# Side-Chain Replacements in an Antibody Fv Designed Against RsfS

The target is the ribosomal silencing factor RsfS from Pseudomonadota, a bacterial protein that binds the large ribosomal subunit and keeps it from joining the small one. The site addressed here spans strands, helices and neighbouring loops, and combines aromatic and aliphatic side chains with several polar and acidic ones.

Target sequence: MNTDQITAAVVEAIEDIKGQDIVVLDVSAQSSLFERMVIASADSTRQTKAIAHNVQEKLKEAGIPDQGIEGLASGEWVLLDLGSVIVHVMQPAVRQYYNLEALWSAAADQRSRRQSEA

The binder is an antibody Fv, made of the variable domains of a heavy chain (HC) and a light chain (LC).

Starting design: VH: EVQLVESGGGLVQPGRSLRLSCTASGFTFSKRFMDWVRQAPGKGLEWVAEIRTATVNYHTEYAESVKGRFTISRDDSKSIVYLQMNSLRTEDTALYYCTRQHQEDDDFPPRHAMDVWGKGTTVTVSS VL: DIQMTQSPSSVSASVGDRVTITCRASQSISNKLNWYQQKPGKAPKLLIYKASSLHSGVPSRFSGSGSGTDFTLTISSLQPEDFASYFCQQGYQAPFTFGGGTKVEME

All structures and outcomes described here are computed by a structure prediction model, and none has been measured in the laboratory. Residues are numbered sequentially along each chain, not by an antibody convention. Binder residues carry the label HC or LC, and target residues are identified as such.

In the starting design, the second HC complementarity-determining region (CDR-H2) lies against target Trp77, Leu79, Tyr98, Leu100, Leu103 and Trp104. CDR-H3 shares part of this surface and also reaches target Glu70, Ala73 and Ser74, while CDR-L3 meets target Tyr97. Each mutant is made from the running best and compared with it.

## 1. HC phenylalanine 108 to arginine

Changing HC phenylalanine 108 to arginine is predicted to be harmful. In CDR-H3, the original ring rests against target Glu70, Trp77 and Leu79. Arginine could in principle pair with the glutamate, but it also brings a charge to largely nonpolar neighbours, which probably suit it poorly. The mutant cannot be placed with confidence, so its contacts are unknown. The starting design remains the running best.

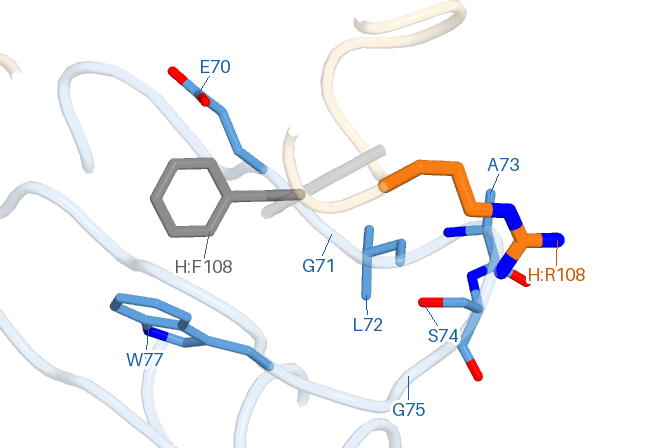
HC phenylalanine 108 (gray) to arginine (orange), overlaid on the earlier pose, with target residues including Glu70, Ala73 and Trp77 in blue. These views use one predicted model apiece and draw its polar contacts as dashes; a bond that most other predictions lack is treated as absent in the text.

## 2. HC proline 110 to leucine

The replacement of HC proline 110 with leucine ranks lower than the starting design and is discarded. This CDR-H3 proline only grazes target Tyr98, and the mutant has no reliable pose, so contacts do not explain the result. Because proline restricts backbone rotation, one possibility is that it holds the loop in a shape that presents its neighbours to the target.

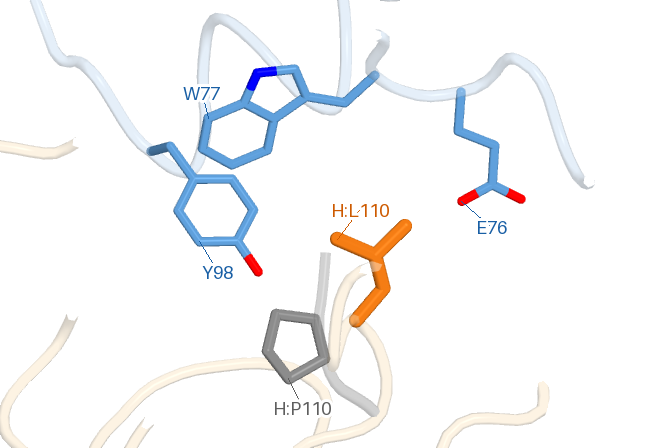
HC proline 110 to leucine, overlaid on the earlier pose, near target Glu76, Trp77 and Tyr98.

## 3. HC phenylalanine 108 to isoleucine

When HC phenylalanine 108 changes to isoleucine, computed binding goes down. Isoleucine is hydrophobic, but it is shorter, branches close to the backbone and has no flat face to set against target Glu70, Trp77 and Leu79. Its placement is uncertain. Taken with the arginine result, this suggests that the position depends on the ring's size and shape as well as its nonpolar character. The phenylalanine stays.

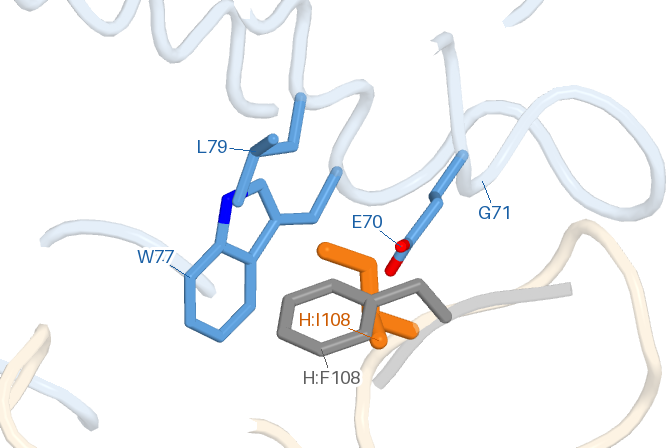
HC phenylalanine 108 to isoleucine, with target Glu70, Gly71, Trp77 and Leu79.

## 4. LC tyrosine 92 to glycine

Changing LC tyrosine 92 to glycine gives a mutant that is less likely to bind, by the model, and the starting design is kept. The tyrosine, in CDR-L3, hydrogen bonds to target Tyr97 through its backbone. Glycine retains those atoms, so the loss has no obvious contact explanation, and no dependable structure shows whether the bond survives. With the surrounding sequence as it stands, glycine may leave the loop too flexible.

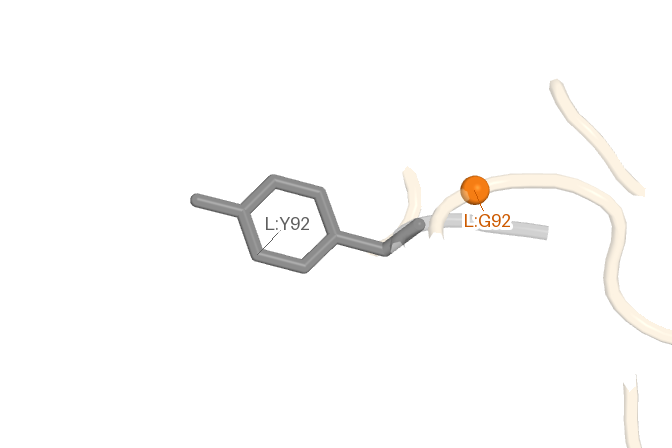
LC tyrosine 92 to glycine, with no target residue near enough to be drawn.

## 5. HC arginine 111 to serine

The mutant with HC arginine 111 changed to serine is inferior by the score. The CDR-H3 arginine makes only marginal contact with target Glu76, but opposite charges attract without close packing, and a short, neutral serine would forfeit that attraction. This reading is tentative, since the model does not settle on an arrangement for the mutant. The arginine is retained.

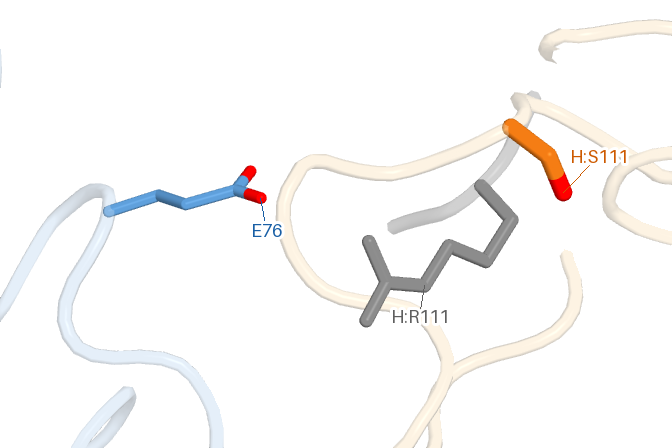
HC arginine 111 to serine, overlaid on the earlier pose, beside target Glu76.

## 6. HC proline 109 to leucine

Computed binding falls when HC proline 109 becomes leucine. This CDR-H3 proline lies against target Trp77 and Tyr98, and proline rings often sit well on aromatic faces. Leucine may disturb both that fit and the loop's conformation, although the mutant's pose is too uncertain to distinguish these effects. The running best is still the starting design.

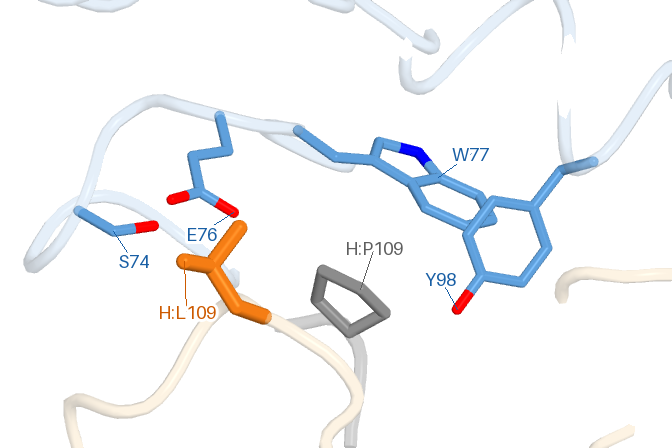
HC proline 109 to leucine, overlaid on the earlier pose, with target Ser74, Glu76, Trp77 and Tyr98.

## 7. HC valine 56 to leucine

Changing HC valine 56 to leucine is predicted to be helpful, and this mutant becomes the running best. At this CDR-H2 position, both side chains contact target Trp77 and Leu100. Leucine reaches one carbon farther and plausibly fills the space beside the same hydrophobic partners more completely. Elsewhere, HC His112 gains packing against target Tyr98, which may contribute.

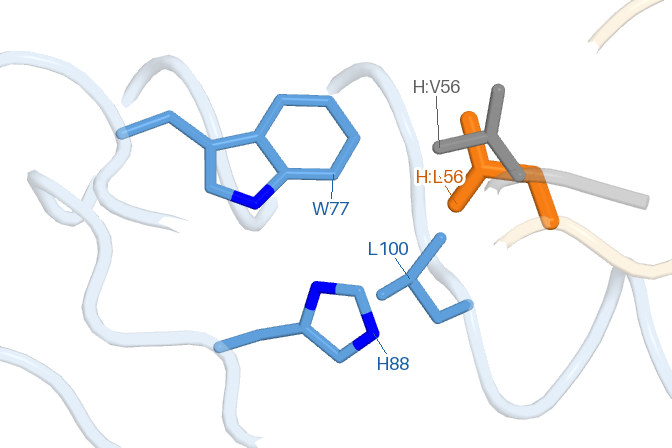
HC valine 56 to leucine, among target Trp77, His88 and Leu100.

## 8. HC asparagine 57 to leucine

With HC asparagine 57 changed to leucine, the design ranks far higher than the running best. The CDR-H2 asparagine touches only target Trp104, whereas leucine keeps that contact and extends to target Val27 and Met37. An amide is costly to remove from water without hydrogen-bonding partners, so a hydrocarbon side chain probably suits this nonpolar patch much better. The gain comes even though HC His112 loses its packing against target Tyr98. The new running best carries HC Leu56 and HC Leu57.

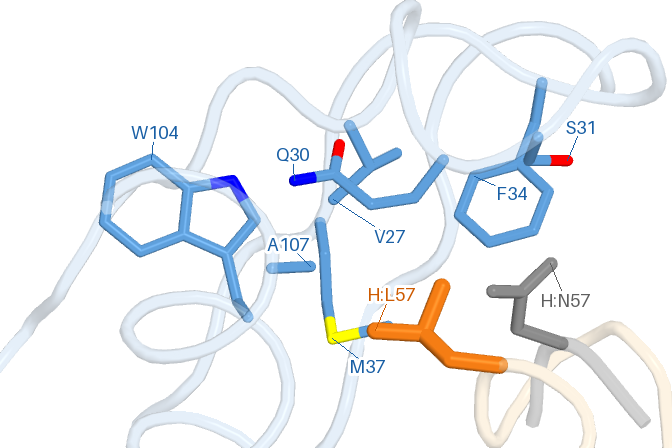
HC asparagine 57 to leucine, with target residues including Val27, Phe34, Met37 and Trp104.

## 9. HC leucine 57 to glutamine

Changing HC leucine 57 to glutamine sends computed binding sharply down. Glutamine still meets target Trp104, but lies against target Ser31 instead of Val27 and Met37. HC Arg52, HC Gln103 and LC Gln93 lose their respective contacts with target Tyr98, Glu70 and Tyr97. New backbone hydrogen bonds, from HC Pro110 to target Tyr98 and from LC Gly91 to target Tyr97, evidently do not compensate. Both amides fare much worse here than leucine, which supports a need for nonpolar packing. Mutant 8 remains the running best.

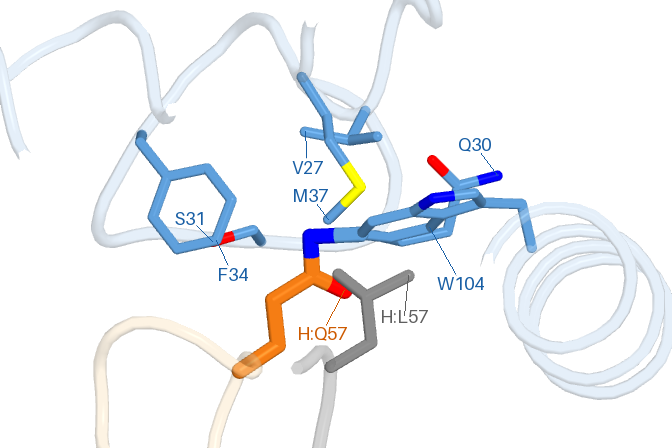
HC leucine 57 to glutamine, with target residues including Val27, Ser31, Met37 and Trp104.

## 10. HC leucine 57 to asparagine, aspartate 106 to glycine and aspartate 107 to glutamate

This mutant combines HC leucine 57 to asparagine, HC aspartate 106 to glycine and HC aspartate 107 to glutamate, and by the model it is far less likely to bind. HC Asn57 gives up target Val27 and Met37, keeping only Trp104. In CDR-H3, HC Gly106 preserves the backbone-to-backbone hydrogen bonding with target Leu72 and Ala73 and extends it to Gly71. HC Glu107 bonds to target Ser74 as the aspartate does, while LC Ala94 loses its backbone bond to target Tyr97.

In light of mutant 8, the return to asparagine is the likeliest cause, but the effects of the CDR-H3 replacements cannot be separated from it. None is carried forward.

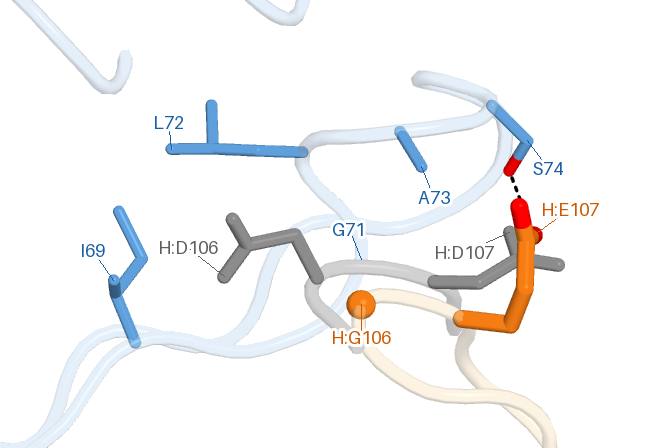
HC aspartate 106 to glycine and HC aspartate 107 to glutamate, beside target Gly71, Leu72, Ala73 and Ser74.

## 11. HC glutamine 101 to glutamate

Changing HC glutamine 101 to glutamate is predicted to be harmless, with the ranking about unchanged. Neither side chain makes persistent contact with the target from this CDR-H3 position, which probably explains why the added charge matters little. Mutant 8 is kept.

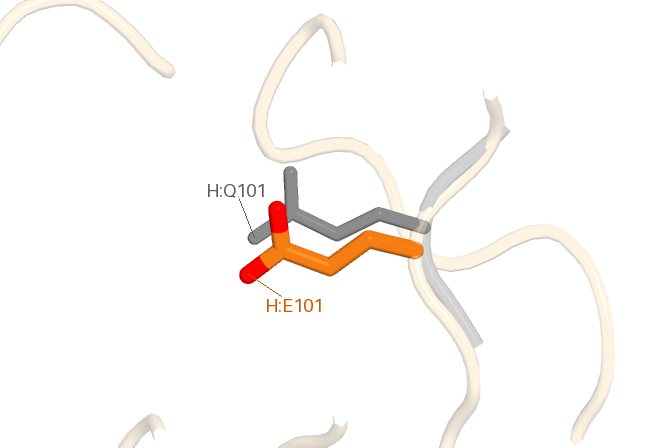
HC glutamine 101 to glutamate, with no target residue close enough to appear.

## 12. HC leucine 56 to phenylalanine

The replacement of HC leucine 56 with phenylalanine is far inferior by the score. The ring keeps target Trp77 and Leu100 and adds Leu79, but the adjacent HC Leu57 loses contact with target Met37. The bulkier, more rigid side chain may displace its neighbour, so an added contact need not improve the interface as a whole. Leucine appears to fit better than either the smaller valine or the larger phenylalanine, and it is retained.

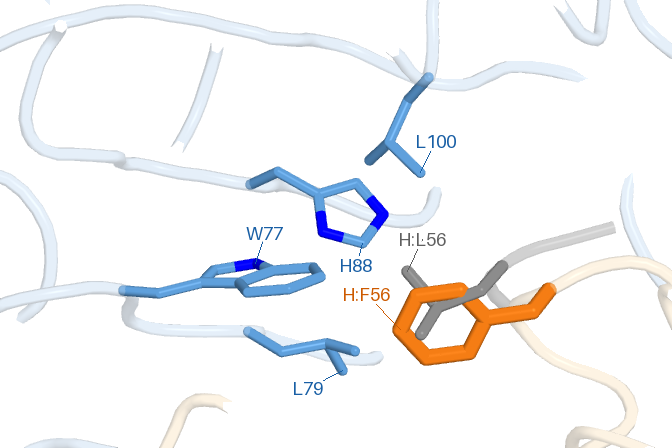
HC leucine 56 to phenylalanine, among target Trp77, Leu79, His88 and Leu100.

## 13. HC histidine 59 to methionine

When HC histidine 59 changes to methionine, computed binding holds about level. The CDR-H2 histidine rests on target Leu103, whereas methionine rests on target Leu100, and HC Leu57 additionally reaches target Phe34. Exchanging one leucine partner for another seems a roughly even trade. The running best remains mutant 8.

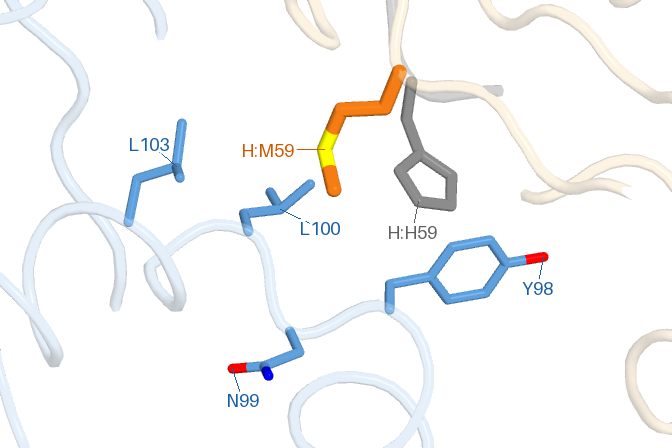
HC histidine 59 to methionine, with target Tyr98, Asn99, Leu100 and Leu103.

## 14. LC lysine 32 to arginine, glycine 91 to alanine and tyrosine 92 to glycine

Together, LC lysine 32 to arginine, LC glycine 91 to alanine and LC tyrosine 92 to glycine raise computed binding greatly, and all three are carried forward. LC Lys32 in CDR-L1 and LC Gly91 in CDR-L3 have no lasting target contact. In the mutant, LC Arg32 lies against target Tyr97 and the backbone of LC Ala91 hydrogen bonds to it. LC position 92 only brushes that tyrosine, before and after.

The heavy-chain contacts also shift. HC Lys31 meets target Glu70, HC Arg52 bonds to the backbone of target Tyr98, and HC Leu56 exchanges target Leu100 for His88. Hydrogen bonds from HC Gln103 to target Glu70 and from HC Asp106 to target Ala73 disappear.

Arginine's flat, charged group may suit the tyrosine ring, and alanine may steady the loop, but no single replacement can be credited. The glycine replacement, predicted to be harmful alone in mutant 4, may be useful, tolerated or simply outweighed in this setting.

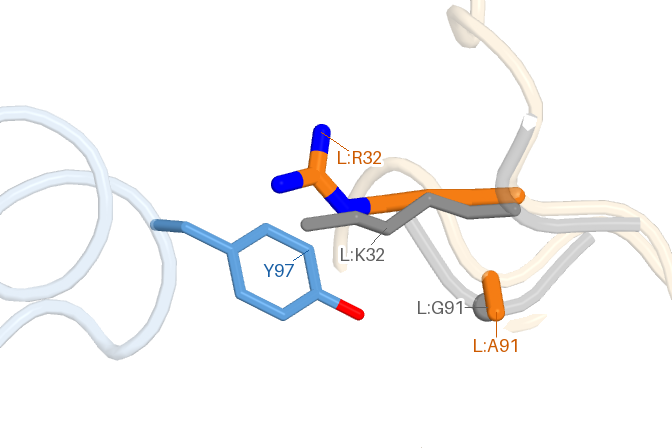
LC lysine 32 to arginine and LC glycine 91 to alanine beside target Tyr97, with the old binder overlaid on the new pose.

## The final design and the preferences of the site

Mutant 14 is the best design overall, ranking far above the start with a confidently predicted interface. It differs from the start by HC Leu56, HC Leu57, LC Arg32, LC Ala91 and LC Gly92.

Final design: VH: EVQLVESGGGLVQPGRSLRLSCTASGFTFSKRFMDWVRQAPGKGLEWVAEIRTATLLYHTEYAESVKGRFTISRDDSKSIVYLQMNSLRTEDTALYYCTRQHQEDDDFPPRHAMDVWGKGTTVTVSS VL: DIQMTQSPSSVSASVGDRVTITCRASQSISNRLNWYQQKPGKAPKLLIYKASSLHSGVPSRFSGSGSGTDFTLTISSLQPEDFASYFCQQAGQAPFTFGGGTKVEME

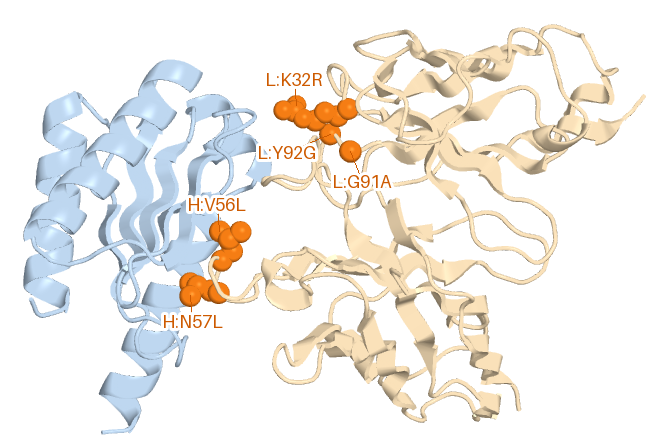
The whole final complex, with the target pale blue, the binder pale orange and the side chains that differ from the start as orange spheres.

The predictions favor medium-sized aliphatic side chains in CDR-H2. HC Leu57, the clearest single gain, lies against target Val27, Phe34 and Met37 in the final complex, while HC Leu56 meets target Trp77 and His88.

In CDR-H3, they favor keeping the aromatic HC Phe108 against target Glu70, Trp77 and Leu79, and the rigid HC Pro109 against target Trp77 and Tyr98. They also favor HC Pro110 and the positively charged HC Arg111. Although these appear peripheral at the start, they finally make a backbone hydrogen bond to target Tyr98 and a salt bridge with target Glu76, respectively. Around target Tyr97, the preferred light chain combines arginine at LC 32 with small residues at LC 91 and 92, a set supported only as a whole.

Glutamate at HC 101 and methionine at HC 59 make little predicted difference. The changes to avoid, by the model, are a polar amide at HC 57, a bulky phenylalanine at HC 56, glycine at LC 92 alone in the starting sequence, and loss of the ring, the prolines or the positive charge from HC 108 to 111.